Q: The target is lactoylglutathione lyase from Gammaproteobacteria: MITSLAHIGLRTQNIAAAREFYRSLGFEPQRHIEIEEARGTIVVQFMQIQGTVLELYQLPWQTDARAPQDSGIDHLAWQVADLPAAERWIISLGYPLVEGPCDHPAGCRYFMIAGPDGERVEFLQPLNR

The starting antibody Fv, numbered sequentially along each chain, is: VH: QVQLVQSGAEVKKPGSSVKVSCKASGGSLRYLNISWVRQAPGQGLEWMGGIIISSGFANYAQKFQGRVTITADESTSTAYMELSSLRSEDTAVYYCARKIFIPPLNVQKVVWGQGTMVTVSS VL: QSVLTQPPSVSGAPGQRVTISCTGGNSYNFGKNPVHWYQQLPGAAPKLLIYGNSVRTSGVPDRFSGSQSGTSASLAITGLQADDEADYYCQSYDAKKFTTFFGGGTQLTVL

This is the structural model for those sequences.
Amino acid sequence: MITSLAHIGLRTQNIAAAREFYRSLGFEPQRHIEIEEARGTIVVQFMQIQGTVLELYQLPWQTDARAPQDSGIDHLAWQVADLPAAERWIISLGYPLVEGPCDHPAGCRYFMIAGPDGERVEFLQPLNR
Amino acid sequence: QVQLVQSGAEVKKPGSSVKVSCKASGGSLRYLNISWVRQAPGQGLEWMGGIIISSGFANYAQKFQGRVTITADESTSTAYMELSSLRSEDTAVYYCARKIFIPPLNVQKVVWGQGTMVTVSS
Amino acid sequence: QSVLTQPPSVSGAPGQRVTISCTGGNSYNFGKNPVHWYQQLPGAAPKLLIYGNSVRTSGVPDRFSGSQSGTSASLAITGLQADDEADYYCQSYDAKKFTTFFGGGTQLTVL
């Protein structure tokens, strides 16, 4: 029986850039683990924001990025209290919007950016309805 | 690739104003911030202020508050920096710059304009 | 005048290691804002070398490294080459306040 979300695993081709990207969004680095094996060193960095944990990991043998059309998890959405302020904040960090801002039929206003590995990252604010 | 092209060198008298332009090519200014940085001869880099194009939100270094105005015209993809009440110590190269993060597999970059020499002499 | 303090100059011989320090002034706290490093060759605009304390930009060799230790940050260059002769600036950026500070700059001479 599932009791909670433990973490979300995110594969990266540049863990230093991924770590800094999520740190700039307010994530705090946690454990850092390096695992030696025959093909090289696997590097793992746990990142946490308000109890949610991302597991960033880099495989030394990975040479190809995931294609945008691949099935699977499309994005992670993060709630913000003030979407216009979040937009200014994100733009000031140098992250261009890849979608929005716009209203969503599900009752929120949102925008999206892309992470260093092309992963889609959404920021949303529930509408007052 | 986005480039920033600045207006040409200017010679100004003390007490006058200068307005330097910074035109973006190869993209829109809509989702960008533009910073203005100057460098006097033989001196270091000095941040003057910046603007977030989409909102028009601008902020200025305290040293320049009241003398500097940073604006943008999204229709021409051009940002402007105007410095008033010029003094001889305002003689410098003035740069515009933008911070950009280009996914995928990209790290953060800063794109600089070529610089604009402003000479203030009596 | 500068919130961030750097030594005015450093020097080293080819093949050696040098470090350039960047320390915050009385009212400035690095702990929440990462440090960025720029290289400026003579007559050129500055070039971002390292951001987020330690992340190298594209094309920057791994003999360039950055670190932060509480109240100071450091840029290290190993295997020093003649082409490394330049001015180096640290920068701190507060994205919430949209405010930037540069260090005074350090002239690196390769002897």

A: All structures and outcomes here are computed predictions, not laboratory measurements.

Q: What does N to R at heavy position 106 do?

A: Computed binding goes down sharply. Heavy N106, in CDR-H3, only grazes target P116, and with arginine the complex has no reliable pose. So light a contact does not explain the loss. The starting design stays the reference.

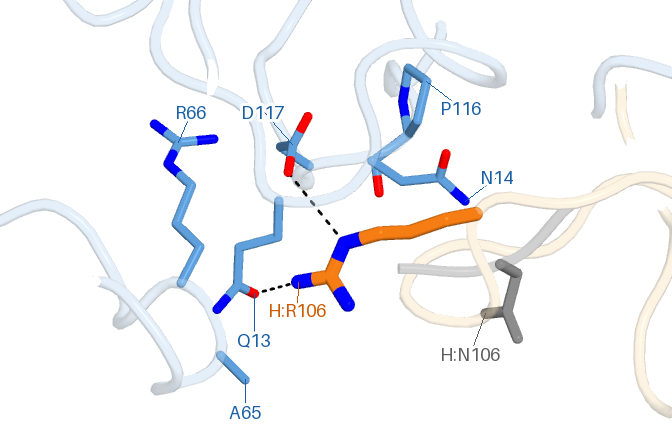
Heavy N to R at position 106 near target P116 and D117, with the old side chain gray, the new one orange and target residues blue. Each close-up shows one of several predicted models, with close polar atoms joined by dashes; the discussion ignores those that don't recur across predictions.

Q: What about heavy Y to F at position 31, S to R at 55, F to Y at 101 and P to A at 104?

A: The predicted effect is strongly negative, and the pose becomes uncertain. In the reference, heavy Y31 lies against target I91 and L97. Heavy F101 nestles among target F21, Y95, G115 and P116, its backbone hydrogen-bonded to that of G94. Heavy S55 and P104 contribute little contact. This variant cannot single out a cause.

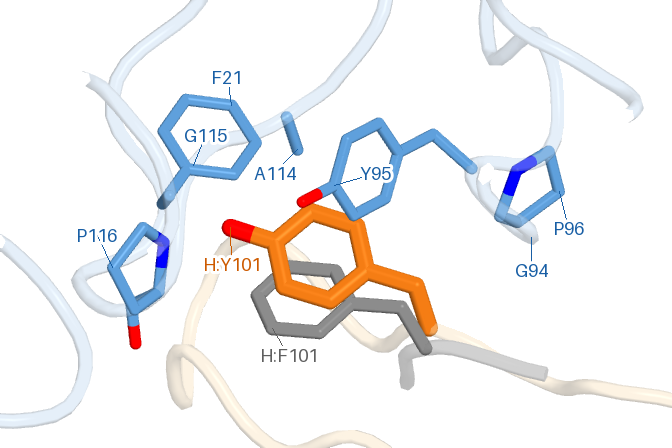
Heavy F to Y at position 101, overlaid on the reference pose near target F21, Y95 and P116.

Q: And F to Y at heavy position 57, with V to F at light position 55?

A: This variant is predicted to bind far worse, with no dependable pose. Heavy F57 in CDR-H2 rests on target R88, while light V55 in CDR-L2 meets A16, A17 and E20 on a target helix. Phenylalanine may crowd that helix, though either change could be responsible.

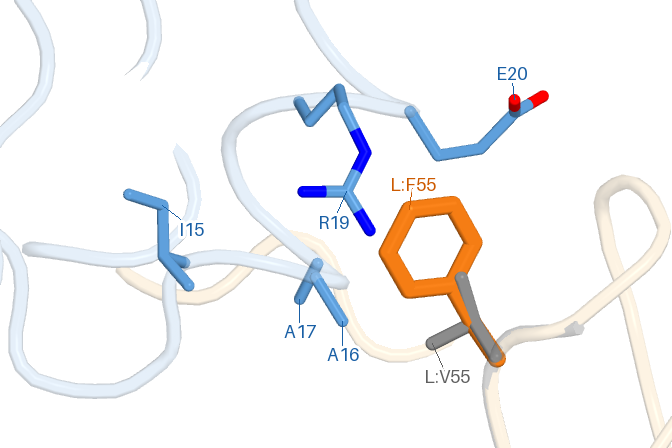
Light V to F at position 55, overlaid on the reference pose near target A16, A17 and E20.

Q: What happens with F to Y at heavy position 101 alone?

A: The modelled interface deteriorates severely, leaving no trustworthy pose. Tyrosine adds only a hydroxyl, so the largely nonpolar site around target F21, Y95 and P116 probably lacks room or a partner for it. This change could also account for the second variant's result.

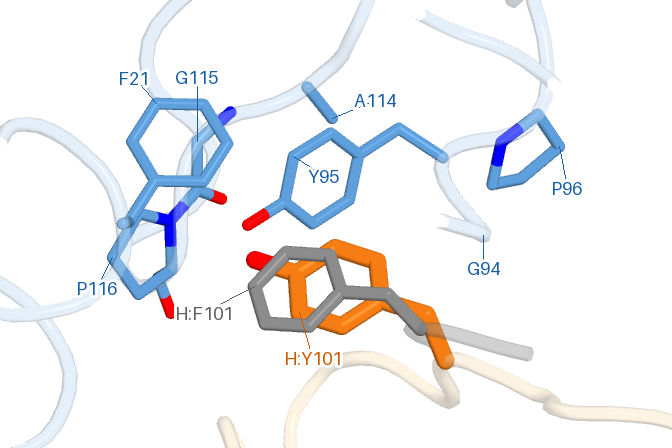
Heavy F to Y at position 101 beside target F21, G94, Y95 and P116.

Q: How about heavy Y to K at position 31, N to K at 33, K to R at 99 and N to R at 106?

A: They are predicted to destabilize the complex greatly, and no clear pose emerges. In CDR-H1, lysines replace both the ring against target I91 and L97 and the asparagine bonded to the S92 backbone. Heavy K99 originally touches target G94. Added charge may suit this surface poorly, but the change at 106 is already harmful alone in this reference.

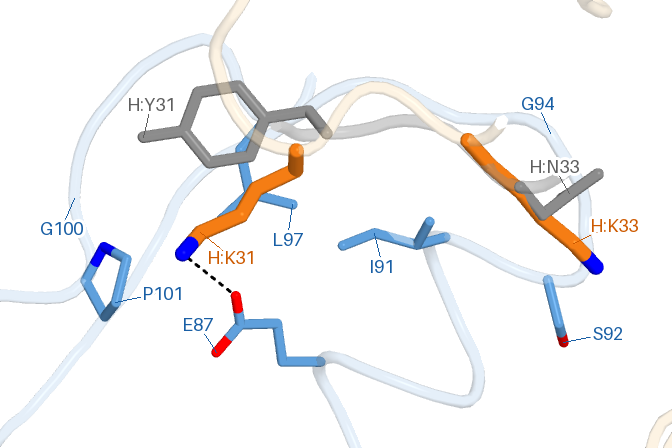
Heavy Y to K at position 31 and N to K at 33 near target I91, S92 and L97.

Q: Take heavy Y to L at position 31 and I to M at 100, with light K to Y at 96 and F to A at 98.

A: Computed binding falls steeply, and the pose is unresolved. Heavy I100 and light K96 merely brush the target, whereas heavy Y31 covers target I91 and L97 and light F98 leans on S92. Losing those rings is a plausible but unconfirmed cause.

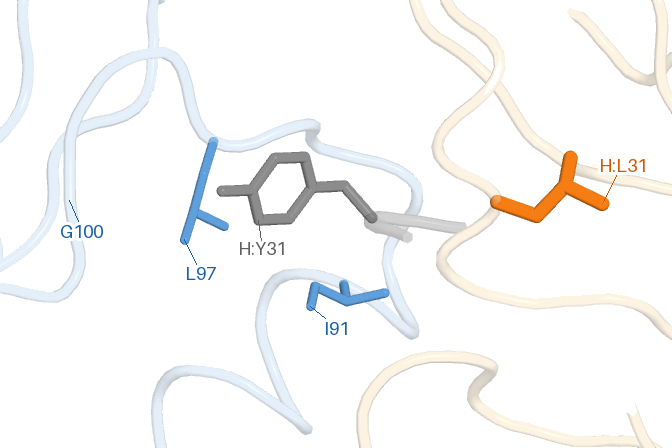
Heavy Y to L at position 31, overlaid on the reference pose near target I91 and L97.

Q: What of heavy S to Q at position 55, K to R at 99 and I to V at 100, with light K to F at 96?

A: The modelled interface improves, and this becomes the reference. Heavy S55 has no stable contact, but the longer glutamine reaches target R88 and hydrogen-bonds to it. Light F96, in CDR-L3, settles against target W89, which lysine only skims. Heavy R99 and V100 touch the target lightly. The new hydrogen bond and aromatic contact are likely contributors, though neither is isolated.

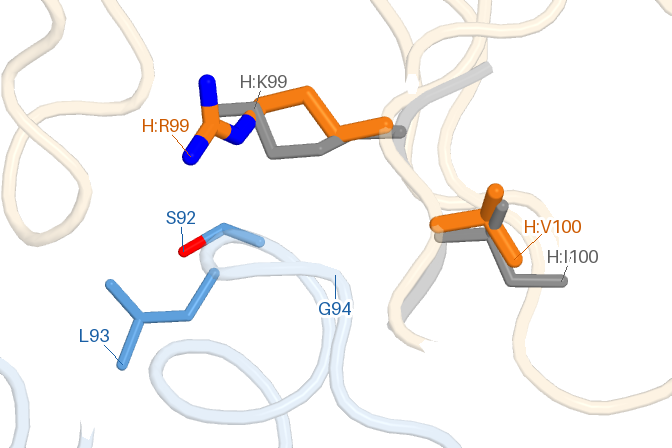
Heavy K to R at position 99 and I to V at 100 near target S92, L93 and G94.

Q: Suppose Q changes to Y at heavy position 55.

A: Computed binding goes down, so glutamine stays. Tyrosine touches target E87 and R88 and hydrogen-bonds to E87, but gives up the bond to R88. Heavy Y31, N33 and I52 also lose contacts, suggesting that the ring shifts neighboring loops.

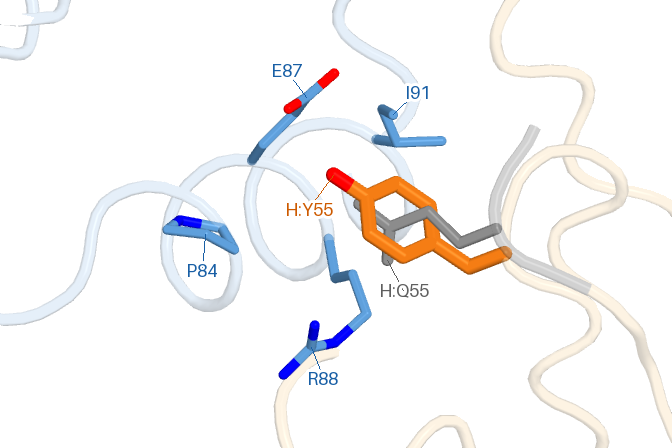
Heavy Q to Y at position 55 beside target E87 and R88.

Q: What about heavy L to M at position 32 with N to R at 106?

A: The pair is predicted to bind better and is carried forward. Heavy M32, like leucine, scarcely reaches target I91. Heavy N106 in this reference hydrogen-bonds to the target P116 backbone, while arginine lies against P116. Heavy I52 trades contact with target R88 for S92. These shifts do not clearly explain the gain. Since the same arginine is harmful in the starting design, its effect seems to depend on the surrounding sequence.

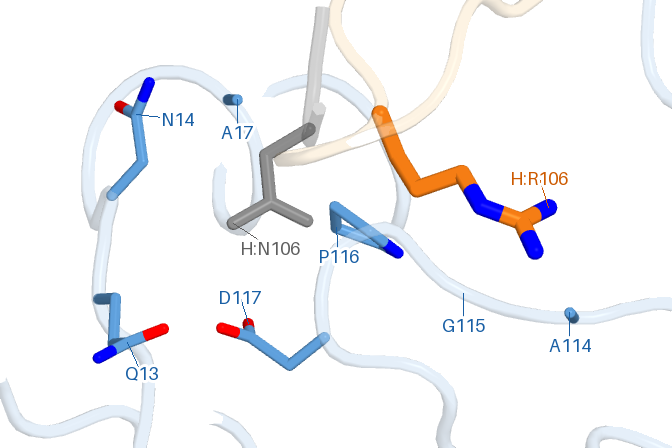
Heavy N to R at position 106 near target Q13, N14, P116 and D117.

Q: And Q to M at heavy position 108, with V to A at light position 35?

A: The predicted effect is positive, making this the reference. Heavy Q108 hydrogen-bonds to target Y95 and the L93 backbone; methionine instead offers Y95 a nonpolar surface. Heavy R99 takes up a bond to the L93 backbone, perhaps compensating, and light Y93 gains one to target S92, although light F98 loses its contact there. Light position 35 has no lasting target contact either way, but an indirect role remains possible.

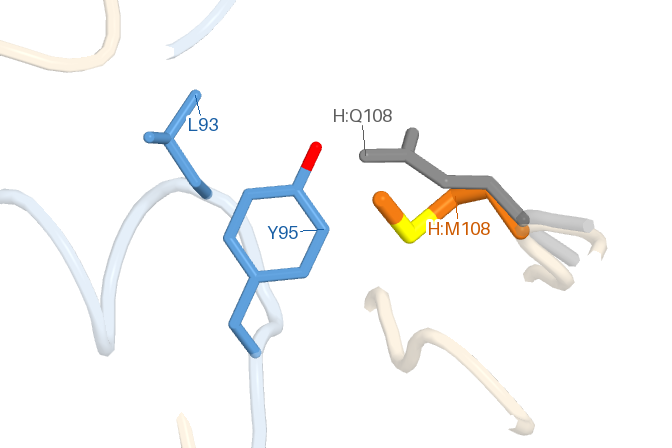
Heavy Q to M at position 108 beside target L93 and Y95.

Q: What does V to S at heavy position 107 do?

A: It is predicted to stabilize the complex and joins the reference. Neither side chain holds a contact with the target, so serine may act by reshaping CDR-H3. Heavy V100 now meets target P96, heavy R106 meets N14 and heavy Y31 meets P101. Heavy F101 loses contact with target G115, and light K32 its bond to R23.

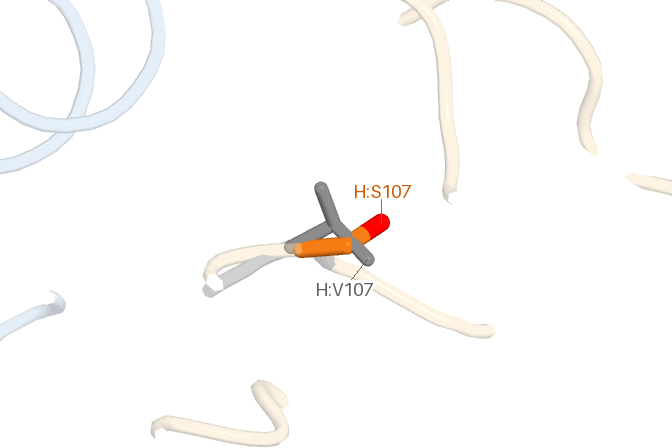
Heavy V to S at position 107, with no target residue close enough to show.

Q: How does F to I at heavy position 57 fare?

A: The modelled interface deteriorates, and phenylalanine is kept. Isoleucine still touches target R88, but a flat ring probably suits arginine better. Hydrogen bonds from heavy N33 to the target I91 backbone and from light Y93 to the S92 side chain also disappear.

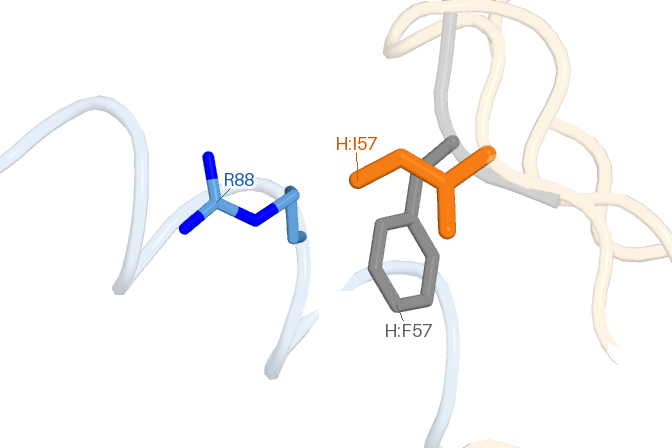
Heavy F to I at position 57 beside target R88.

Q: What about light P to K at position 34 and G to T at 52?

A: Computed binding drops heavily, with no credible pose. Light P34 in CDR-L1 sits against target R23, and light G52 in CDR-L2 just reaches E20. Lysine may repel R23, or replacing proline and glycine may distort the loops.

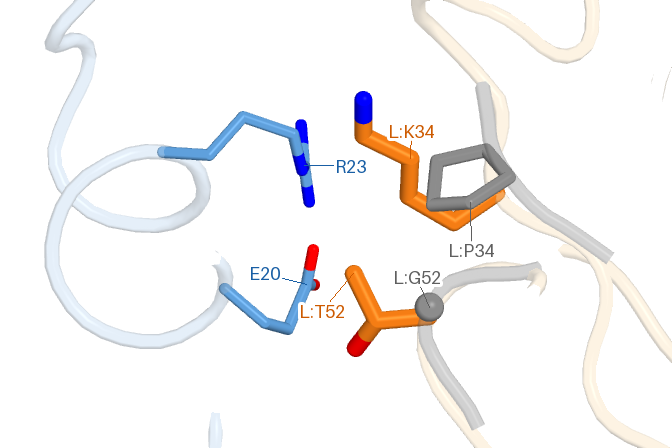
Light P to K at position 34 and G to T at 52, overlaid on the reference pose near target E20 and R23.

Q: Consider heavy I to F at position 52 and Q to V at 55, with light Y to H at 51 and Y to T at 93.

A: The variant is predicted to bind much worse, and its placement is uncertain. Heavy I52 fits against target R88, I91 and S92, where a ring may be too bulky. Valine cannot make heavy Q55's side-chain hydrogen bonds to target E87 and R88. The light tyrosines contact target E20 and S92, respectively. Any of these changes could contribute.

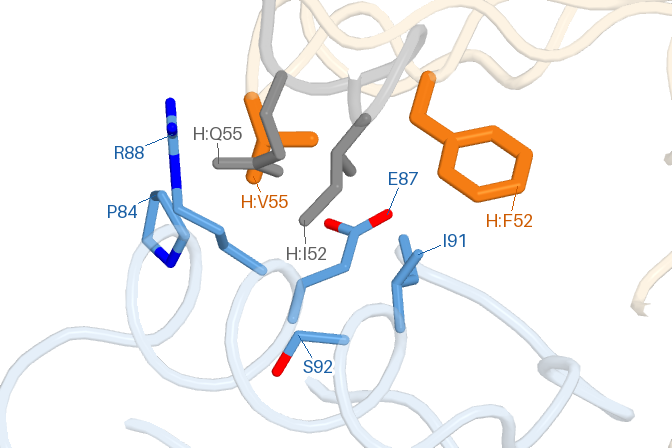
Heavy Q to V at position 55 and I to F at 52 near target E87, R88 and I91.

Q: And heavy Y to F at position 31, S to T at 54 and P to Y at 103, with light Y to L at 93?

A: Computed binding is essentially unchanged, so the reference stands. Heavy F31 keeps tyrosine's contacts with target I91, L97 and P101, and heavy T54 stays peripheral. Heavy Y103 spreads from target A114 onto P96, G115 and P116 and bonds to the A114 backbone. However, light L93 loses the hydrogen bonds to target S92, and heavy F101 no longer meets F21. Gains and losses may cancel.

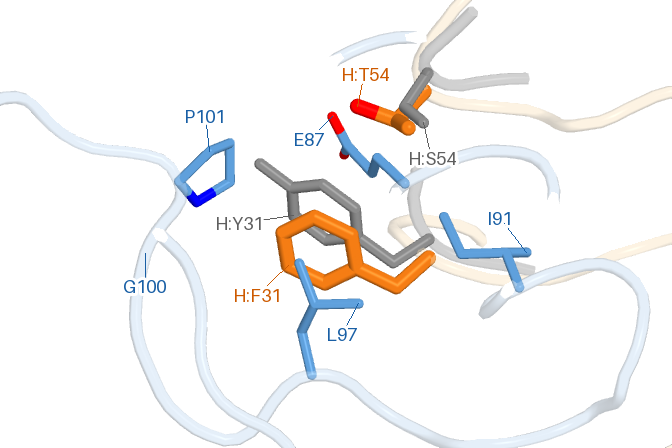
Heavy Y to F at position 31 and S to T at 54 near target E87, I91 and L97.

Q: Which design is best overall?

A: The reference that gains heavy S107 is predicted to bind far better than the start, with a well-defined modelled interface. It also carries heavy M32, Q55, R99, V100, R106 and M108, and light A35 and F96.

Its sequence is: VH: QVQLVQSGAEVKKPGSSVKVSCKASGGSLRYMNISWVRQAPGQGLEWMGGIIISQGFANYAQKFQGRVTITADESTSTAYMELSSLRSEDTAVYYCARRVFIPPLRSMKVVWGQGTMVTVSS VL: QSVLTQPPSVSGAPGQRVTISCTGGNSYNFGKNPAHWYQQLPGAAPKLLIYGNSVRTSGVPDRFSGSQSGTSASLAITGLQADDEADYYCQSYDAFKFTTFFGGGTQLTVL

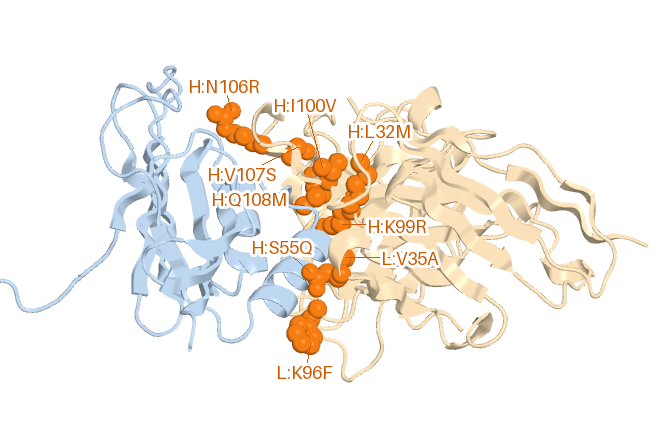
The final complex, with the target pale blue, the binder pale orange and side chains differing from the start as orange spheres.

Q: What does this target want from a binder?

A: The predictions favor phenylalanine at heavy 101 against target F21, Y95 and P116. Along the target helix bearing R88, they favor glutamine at heavy 55 for hydrogen bonding, phenylalanine at heavy 57 and an aromatic ring at heavy 31. Heavy N33 and light Y93 bond to the same helix. Serine at heavy 107 appears to help indirectly.

With support only from combined changes, they also favor light F96 against target W89, heavy M108 against Y95, and heavy R106, which in the final model bonds to target Q13 and forms a salt bridge with D117.

They disfavor tyrosine at heavy 101 or 55, isoleucine at heavy 57, and arginine at heavy 106 placed alone in the starting design. More tentatively, they argue against added bulk or positive charge where the light chain meets target E20 and R23.